# Fitting a nanobody to a helix-turn-helix protein

The site on this helix-turn-helix domain-containing protein from the Burkholderia cepacia complex posed a mixed chemical problem. Its helices offered nonpolar and aromatic surfaces to cover, while neighbouring loops presented histidines, an arginine and backbone groups that needed polar partners. A binder had to serve both within a small area.

Target sequence: MSKHHAHTEYFRDGLVVSPSGAELRAIRLSLSLTQPEAAKVVHVDTRTWQKWEGDERGMHPAYLELFLIKTGV

Starting nanobody (VHH): EVQLVESGGGLVQPGGSLTLSCAASGFTVSSYFMAWYRQAPGKKRELVAAITSSGEPAYMDSVKGRFTISRDNAKNSVYLQMNSLRAEDTAVYYCARFSPDDIDDDSWGQGTLVTVSS

In silico complex, binder last:
């Protein structure tokens, strides 16, 4: 995770930005999860996850926080 | 119009209990990622507990075992049962809904104040 600016009120401790699709893909692959498996962790469909990884839509930081809590990262 | 209205906050002694309620309108709570956040004076807003569309709860370590998030689909409401309250739980508590489709389409209630003091 690179340097952060203070961006949003959604995260504590300065992790305040939505991840890029590339950052999200790297996190998923580090956990050896497929896209359908990762989507299931946060209860979105696989297409939604794919749009996040492809930068078609931004992943809200709260979804990333939920994902990290549930996967133990 | 999406609305979230929190209630149930108040003054409580350490070790006490409170139940917070979040009444939702304009959407169905069981279709969304819903969460409780809190903000103490001078601090950033932090996640407390979350409930997924399937009804699976998640908690931050600081509240695990003391707080329980739940929902009542018939009343379109989300609850936070807070037990064994401590002074550090003093904060304004917010109910929130998050959209998987649009990062800017989050919804927040106005908050309910919980004060834990002797």
């Amino acid at each position: 995770m690179s340097k952060h600016h203070a961006h949003t009120e959604y995260f504590r401790d300065g992790l305040v930005v939505s991840p890029s699709g590339a950052e999200l893909r790297a996190i998923r692959l580090s956990l050896s999860l497929t896209q359908p498996e990762a989507a299931k962790v946060v209860h979105v469909d696989t297409r939604t996850w794919q749009k996040w990884e492809g930068d078609e839509r931004g992943m809200h930081p709260a979804y990333l926080e939920l994902f990290l809590i549930k996967t133990g990262v | 119009e999406v609305q979230l209205v929190e209630s149930g906050g108040g003054l409580v002694q350490p070790g006490g209990s409170l139940t917070l309620s979040c009444a939702a309108s304009g959407f169905t709570v069981s279709s969304y990622f819903m969460a409780w956040y809190r903000q103490a004076p001078g601090k950033k807003r932090e996640l407390v507990a979350a409930i997924t569309s399937s009804g699976e709860p998640a908690y931050m370590d600081s509240v695990k075992g003391r707080f329980t998030i739940s929902r009542d689909n018939a009343k379109n409401s989300v609850y936070l049962q807070m037990n064994s309250l401590r002074a550090e739980d003093t904060a304004v508590y917010y109910c929130a809904r998050f959209s998987p489709d649009d990062i800017d389409d989050d919804s927040w209630g106005q908050g309910t104040l919980v004060t834990v003091s002797s």

None of these binders was made or assayed, and every structure and outcome came from computation. Residues were numbered sequentially along each chain, without an antibody numbering scheme. Each design was built on, and compared with, the best design so far, called the template.

## 1. E56→S + D106→W

In the binder's CDR2, E56 formed a hydrogen bond with target H43 and a salt bridge with target K70, while D106 in CDR3 rested against target H60. Replacing both reduced predicted binding. No reliable pose emerged, but removing two carboxylates probably cost polar pairing.

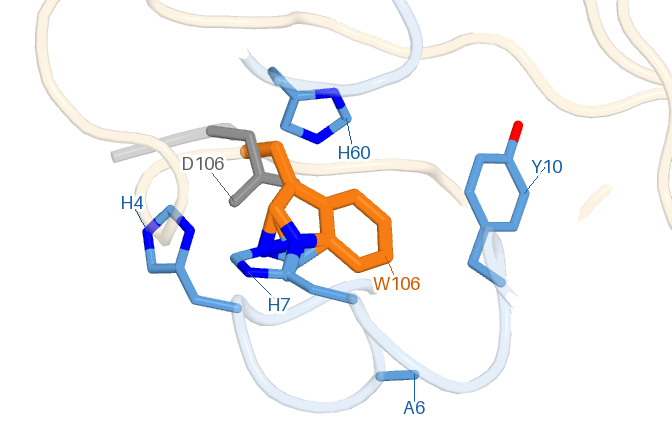
D106→W is shown with the old side chain in gray, the new one in orange, and target residues including Y10 and H60 in blue. Each close-up shows one of several predicted models, with close polar atoms joined by dashes; the description keeps to bonds found in a majority of the models.

## 2. F98→W + I103→D

Within CDR3, F98 lay against target H60 and A62, and I103 covered the target stretch from G58 to P61. The modelled interface deteriorated, and the binder could not be placed with confidence. The larger ring may have been crowded, or the aspartate may have been costly to shield from water.

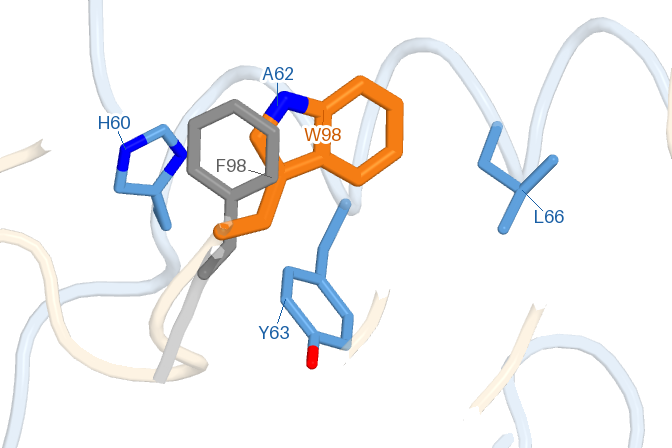
F98→W is shown beside target H60, A62, Y63 and L66.

## 3. F33→Y + S99→D

F33 in CDR1 sat on a helical patch formed by target A62, Y63 and L66, whereas S99 in CDR3 only grazed Y63. The pair brought a predicted loss and left the geometry uncertain. Either an added hydroxyl or a new charge could have suited this largely nonpolar patch poorly.

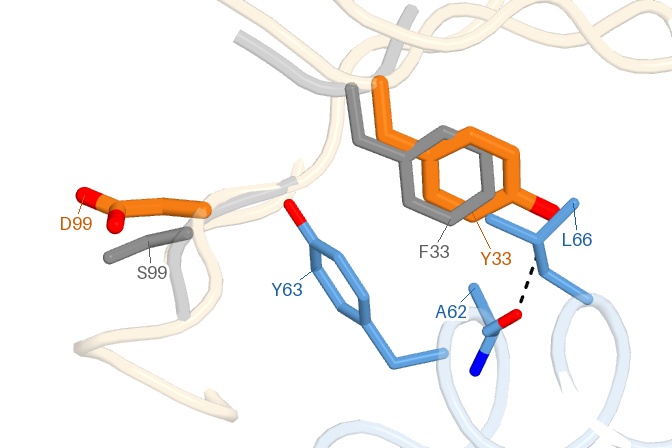
F33→Y + S99→D appears with target A62, Y63 and L66.

## 4. S54→Q + P100→A

S54 in CDR2 hydrogen-bonded to target H43. P100 in CDR3 touched target Y63 and made a backbone hydrogen bond to target W52. Predicted binding was improved, and this design became the template.

Q54 kept the bond to H43 and also leaned against that residue, while A100 preserved the proline's contacts. The longer glutamine may have added useful surface, or alanine may have relaxed the loop by freeing its backbone from the proline ring. Neither substitution was tried alone.

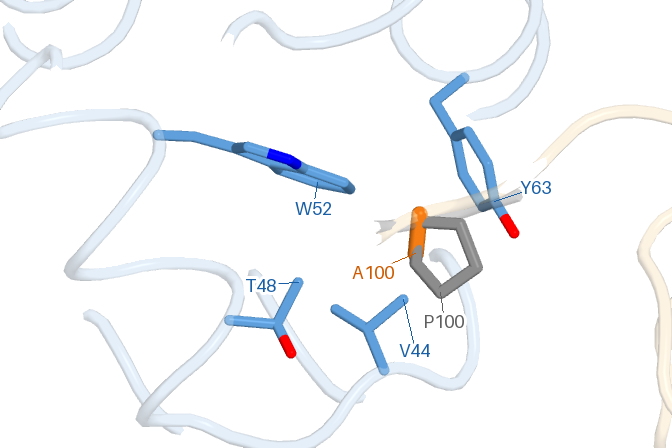
P100→A is shown among target V44, T48, W52 and Y63.

## 5. I103→E + D106→G

In this template, binder I103 lay along target G58, M59 and H60, and binder D106 both touched H60 and hydrogen-bonded to it. The substitutions were predicted to weaken binding, and no dependable pose was found. Glutamate put charge at a nonpolar contact and glycine removed a bonding side chain, so either could have been responsible.

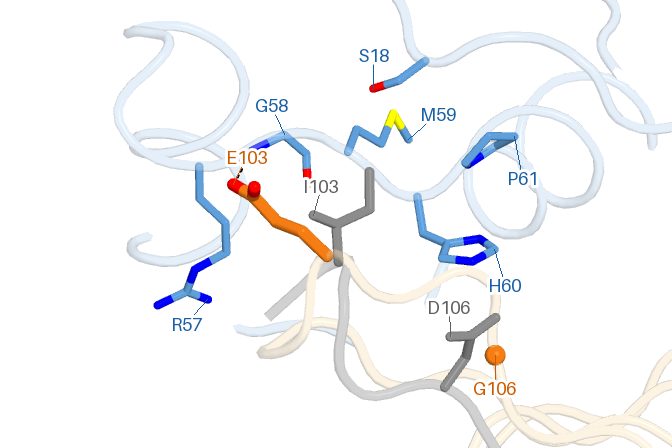
I103→E + D106→G appears with target S18 and R57 through P61.

## 6. F98→W + D101→M

Binder F98 contacted target H60 and A62, while D101 in CDR3 lay against target R57 and formed a salt bridge with it. The predicted loss was large, with no trustworthy arrangement to inspect. Methionine could not keep the salt bridge, and tryptophan again might have been too bulky.

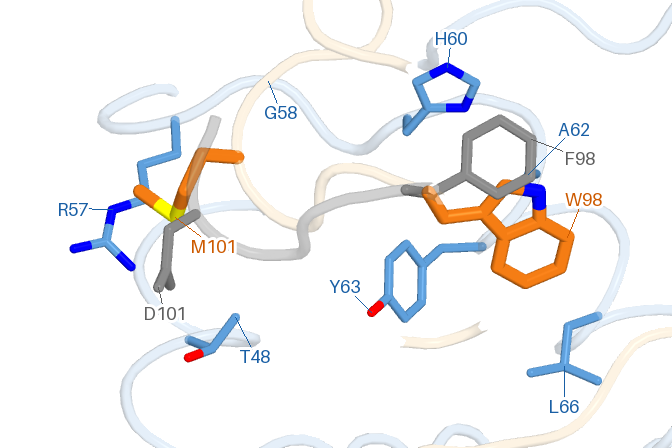
F98→W + D101→M is laid onto the earlier design's pose, near target R57, H60 and A62.

## 7. D106→E

Binder D106, which touched and hydrogen-bonded to target H60, was lengthened by one methylene group. The modelled interface improved, and E106 was carried forward. The glutamate kept the hydrogen bond without otherwise pressing on H60. Since the charge stayed the same, the extra reach probably allowed a more comfortable bonding geometry.

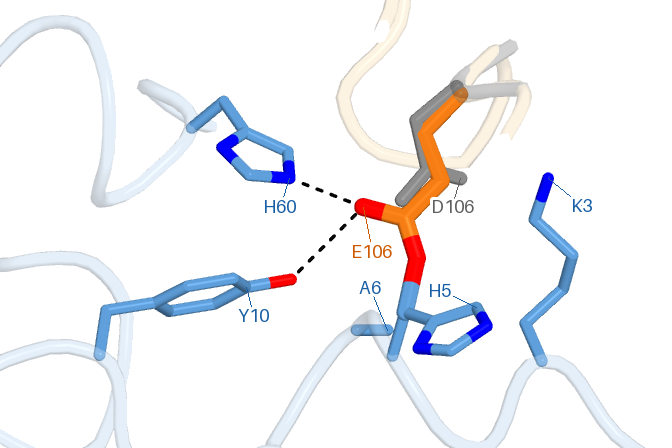
D106→E is shown near target Y10 and H60, with the old binder laid onto the new pose.

## 8. E106→H

Histidine replaced the binder glutamate that bonded to target H60. Predicted binding was reduced. H106 touched H60 without a hydrogen bond, the binder shifted, and its D101 no longer lay against target R57. This suggested that H60 was better served by a carboxylate partner than by simple contact with another ring.

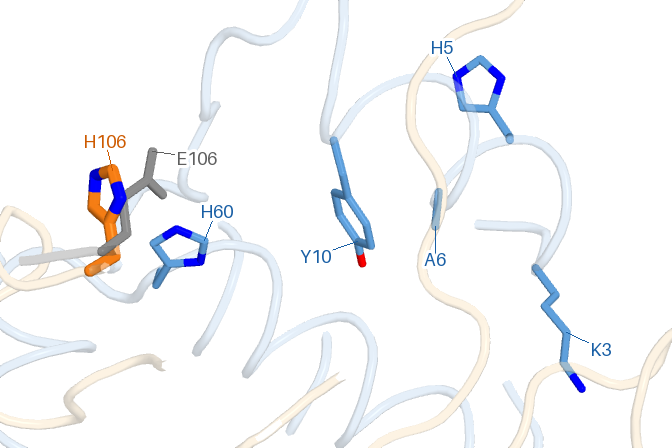
E106→H appears with target K3, H5, A6, Y10 and H60.

## 9. S53→T

S53 in CDR2 made only glancing contact with target H43. With threonine, predicted binding was essentially unchanged, and the template kept serine. T53 was just as peripheral, so its extra methyl group apparently found little to engage or disturb.

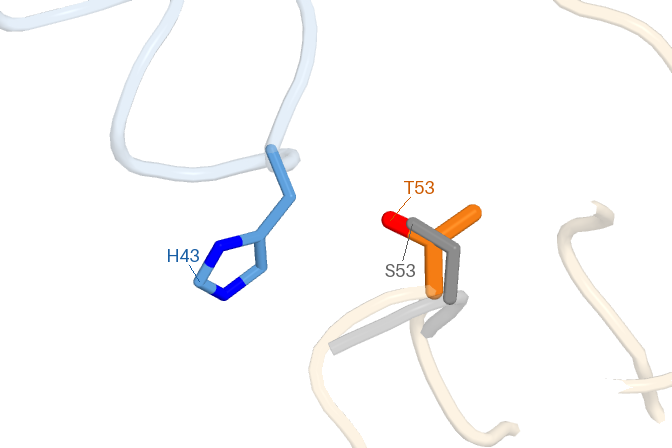
S53→T is shown beside target H43.

## 10. A100→P + I103→P

Binder A100 made backbone hydrogen bonds to target W52 and Y63 and nestled against Y63, while binder I103 spanned target G58 to H60. The modelled interface deteriorated sharply.

P100 touched target V44 and Y63 and kept the bond to W52, but lost the one to Y63. P103 lost contact with M59. Proline lacks a backbone NH and restricts the chain, so two in one loop may have prevented a close fit.

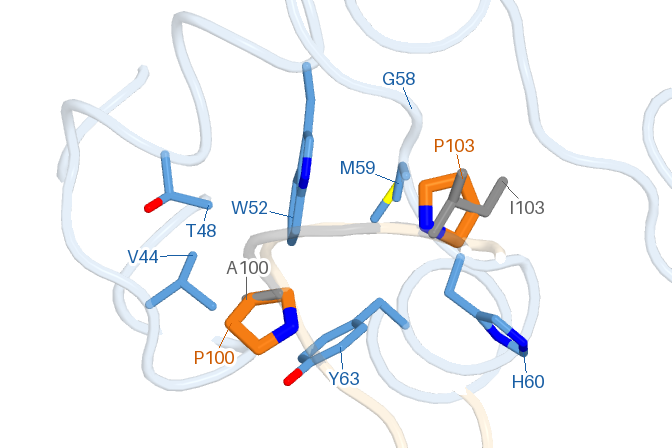
A100→P + I103→P appears with target residues including V44, W52, M59 and Y63.

## 11. Q54→T

In the current template, binder Q54 rested on target H43 without a hydrogen bond. The substitution gave no clear predicted gain or loss, so glutamine stayed. T54 both touched H43 and bonded to it, a reminder that an extra hydrogen bond need not pay, perhaps because it merely replaces one with water.

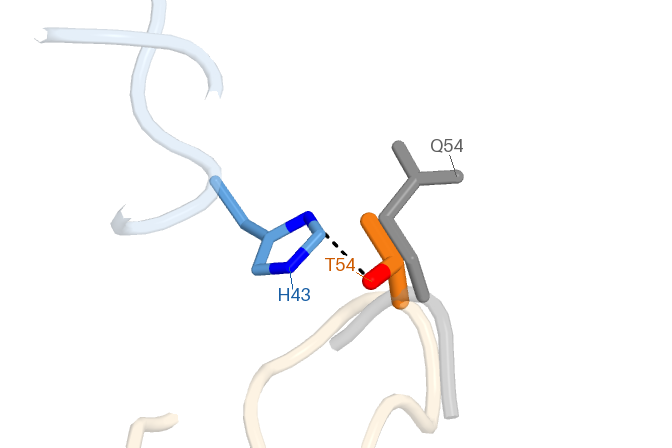
Q54→T is shown next to target H43.

## 12. A100→W

The largest side chain replaced binder A100, which sat against target Y63 with backbone bonds to W52 and Y63. This was predicted to weaken binding greatly. The pose was unresolved, but a backbone held so near the target probably left no room for an indole ring.

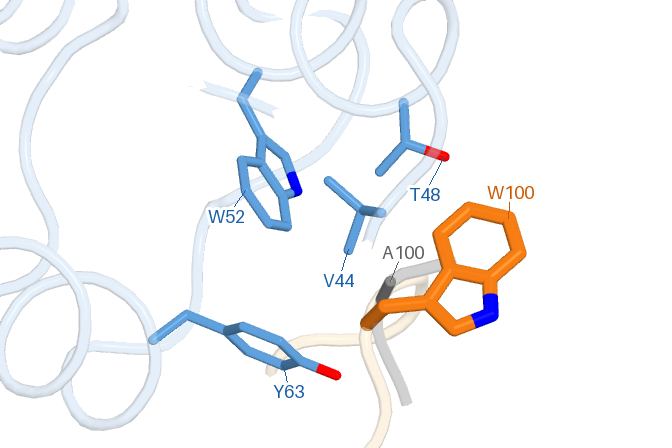
A100→W appears among target V44, T48, W52 and Y63.

## 13. A100→E

The same alanine, beside target W52 and Y63, was exchanged for a flexible, charged residue. A large predicted loss followed, without a credible pose. Glutamate plausibly combined excess length with the cost of burying a charge among aromatic groups.

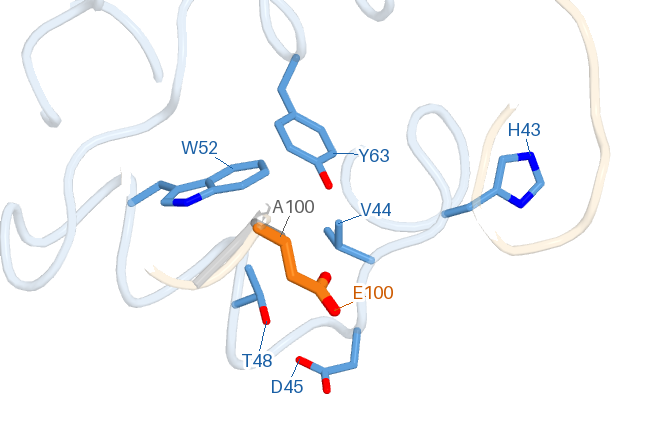
A100→E is shown with target residues including D45, W52 and Y63.

## 14. T52→L + F98→D

T52 in the binder's CDR2 touched target H43, and binder F98 covered target H60 and A62. Predicted binding was greatly reduced, and the new contacts could not be assigned. Trading an aromatic surface for a small acid was a likely cause, although leucine also removed a hydroxyl near H43.

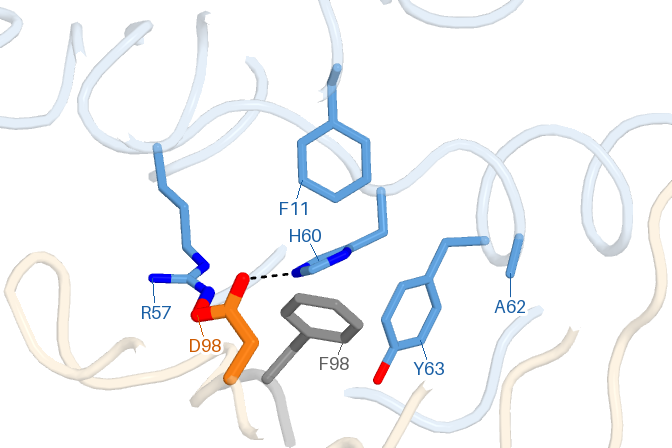
F98→D appears near target H60, A62 and Y63.

## 15. A100→Y

Tyrosine took the place of binder A100, next to the aromatic target residues W52 and Y63. The modelled interface deteriorated severely, and no convincing placement emerged. Together with tryptophan and glutamate, this pointed to a size limit that aromatic character could not offset.

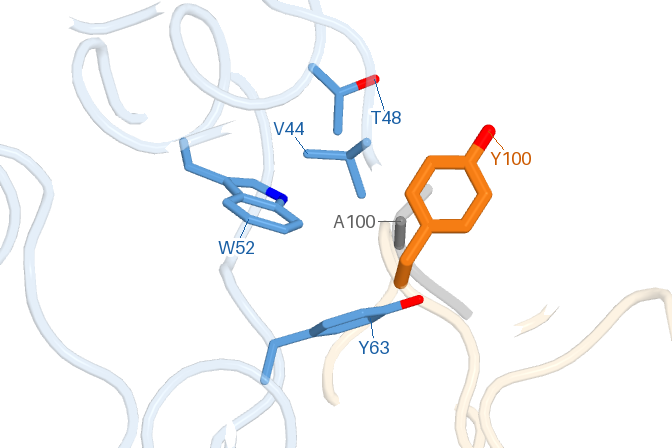
A100→Y is shown with target V44, T48, W52 and Y63.

## 16. F33→L + D101→Q

Binder F33 covered target A62, Y63 and L66. Binder D101 engaged target R57 through close contact, a salt bridge and a backbone hydrogen bond. The predicted gain was large, and both substitutions entered the template.

L33 covered the same patch. Q101 gave up the salt bridge, kept the backbone bond, and hydrogen-bonded to target T48 and R57. Elsewhere, binder T52 gained a hydrogen bond to target H43, binder P57 made a backbone bond to target K70, and binder A100 settled against target W52.

The smaller leucine may have let the surfaces seat more closely, while glutamine's amide, both a donor and an acceptor, may have linked its partners better. Their contributions could not be separated.

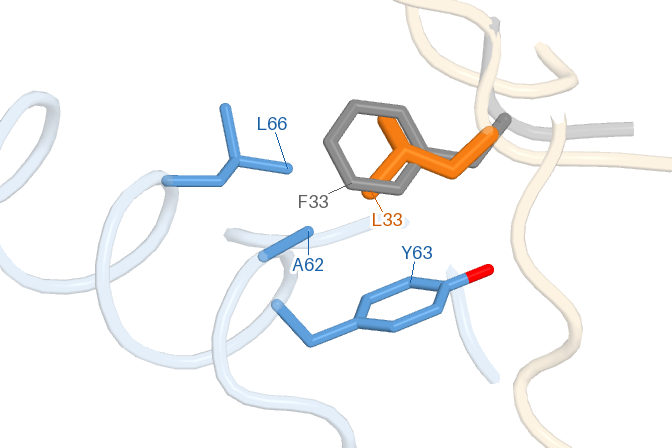
F33→L appears against target A62, Y63 and L66.

## 17. S99→K

Binder S99 only brushed target Y63. Lysine there was predicted to weaken binding substantially, so serine was retained. K99 remained marginal to Y63, and binder framework residue K44 gained a contact with target D13. These contacts did not explain the loss.

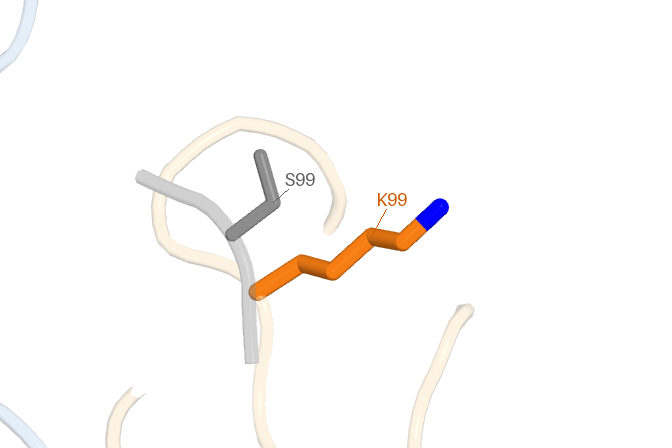
S99→K is shown with no target residue close enough to be drawn.

## What the predictions favored

Design 16 was the best overall, with predicted binding greatly improved over the start and a confidently modelled interface. It carried F33→L + S54→Q + P100→A + D101→Q + D106→E.

Final sequence: EVQLVESGGGLVQPGGSLTLSCAASGFTVSSYLMAWYRQAPGKKRELVAAITSQGEPAYMDSVKGRFTISRDNAKNSVYLQMNSLRAEDTAVYYCARFSAQDIDDESWGQGTLVTVSS

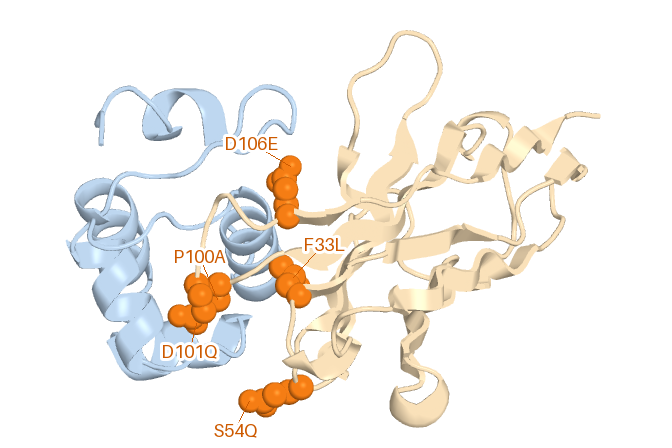
The whole final complex is shown with the target in pale blue, the binder in pale orange, and side chains that differ from the start as orange spheres.

The predictions favored nonpolar cover from binder L33, F98 and I103 across the target surface between G58 and L66. Framework residues L47 and M60, which were never varied, extended that cover to target E65 and I69. At binder position 100 they favored a small alanine, whose backbone bonded to target W52.

Around this core, they favored polar groups with sufficient reach: binder Q101 for target T48 and R57, E106 for target H60, and E56 for target H43 and K70. Binder T52, S53 and Q54 also gathered around H43, and the latter two positions tolerated threonine.

The clearest things to avoid were large side chains at binder position 100, lysine at 99 and histidine at 106. Paired substitutions argued, less directly, against tyrosine at 33, tryptophan or aspartate at 98, and an acid or proline at 103. Overall, the models preferred compact nonpolar contacts bordered by well-placed hydrogen-bond partners.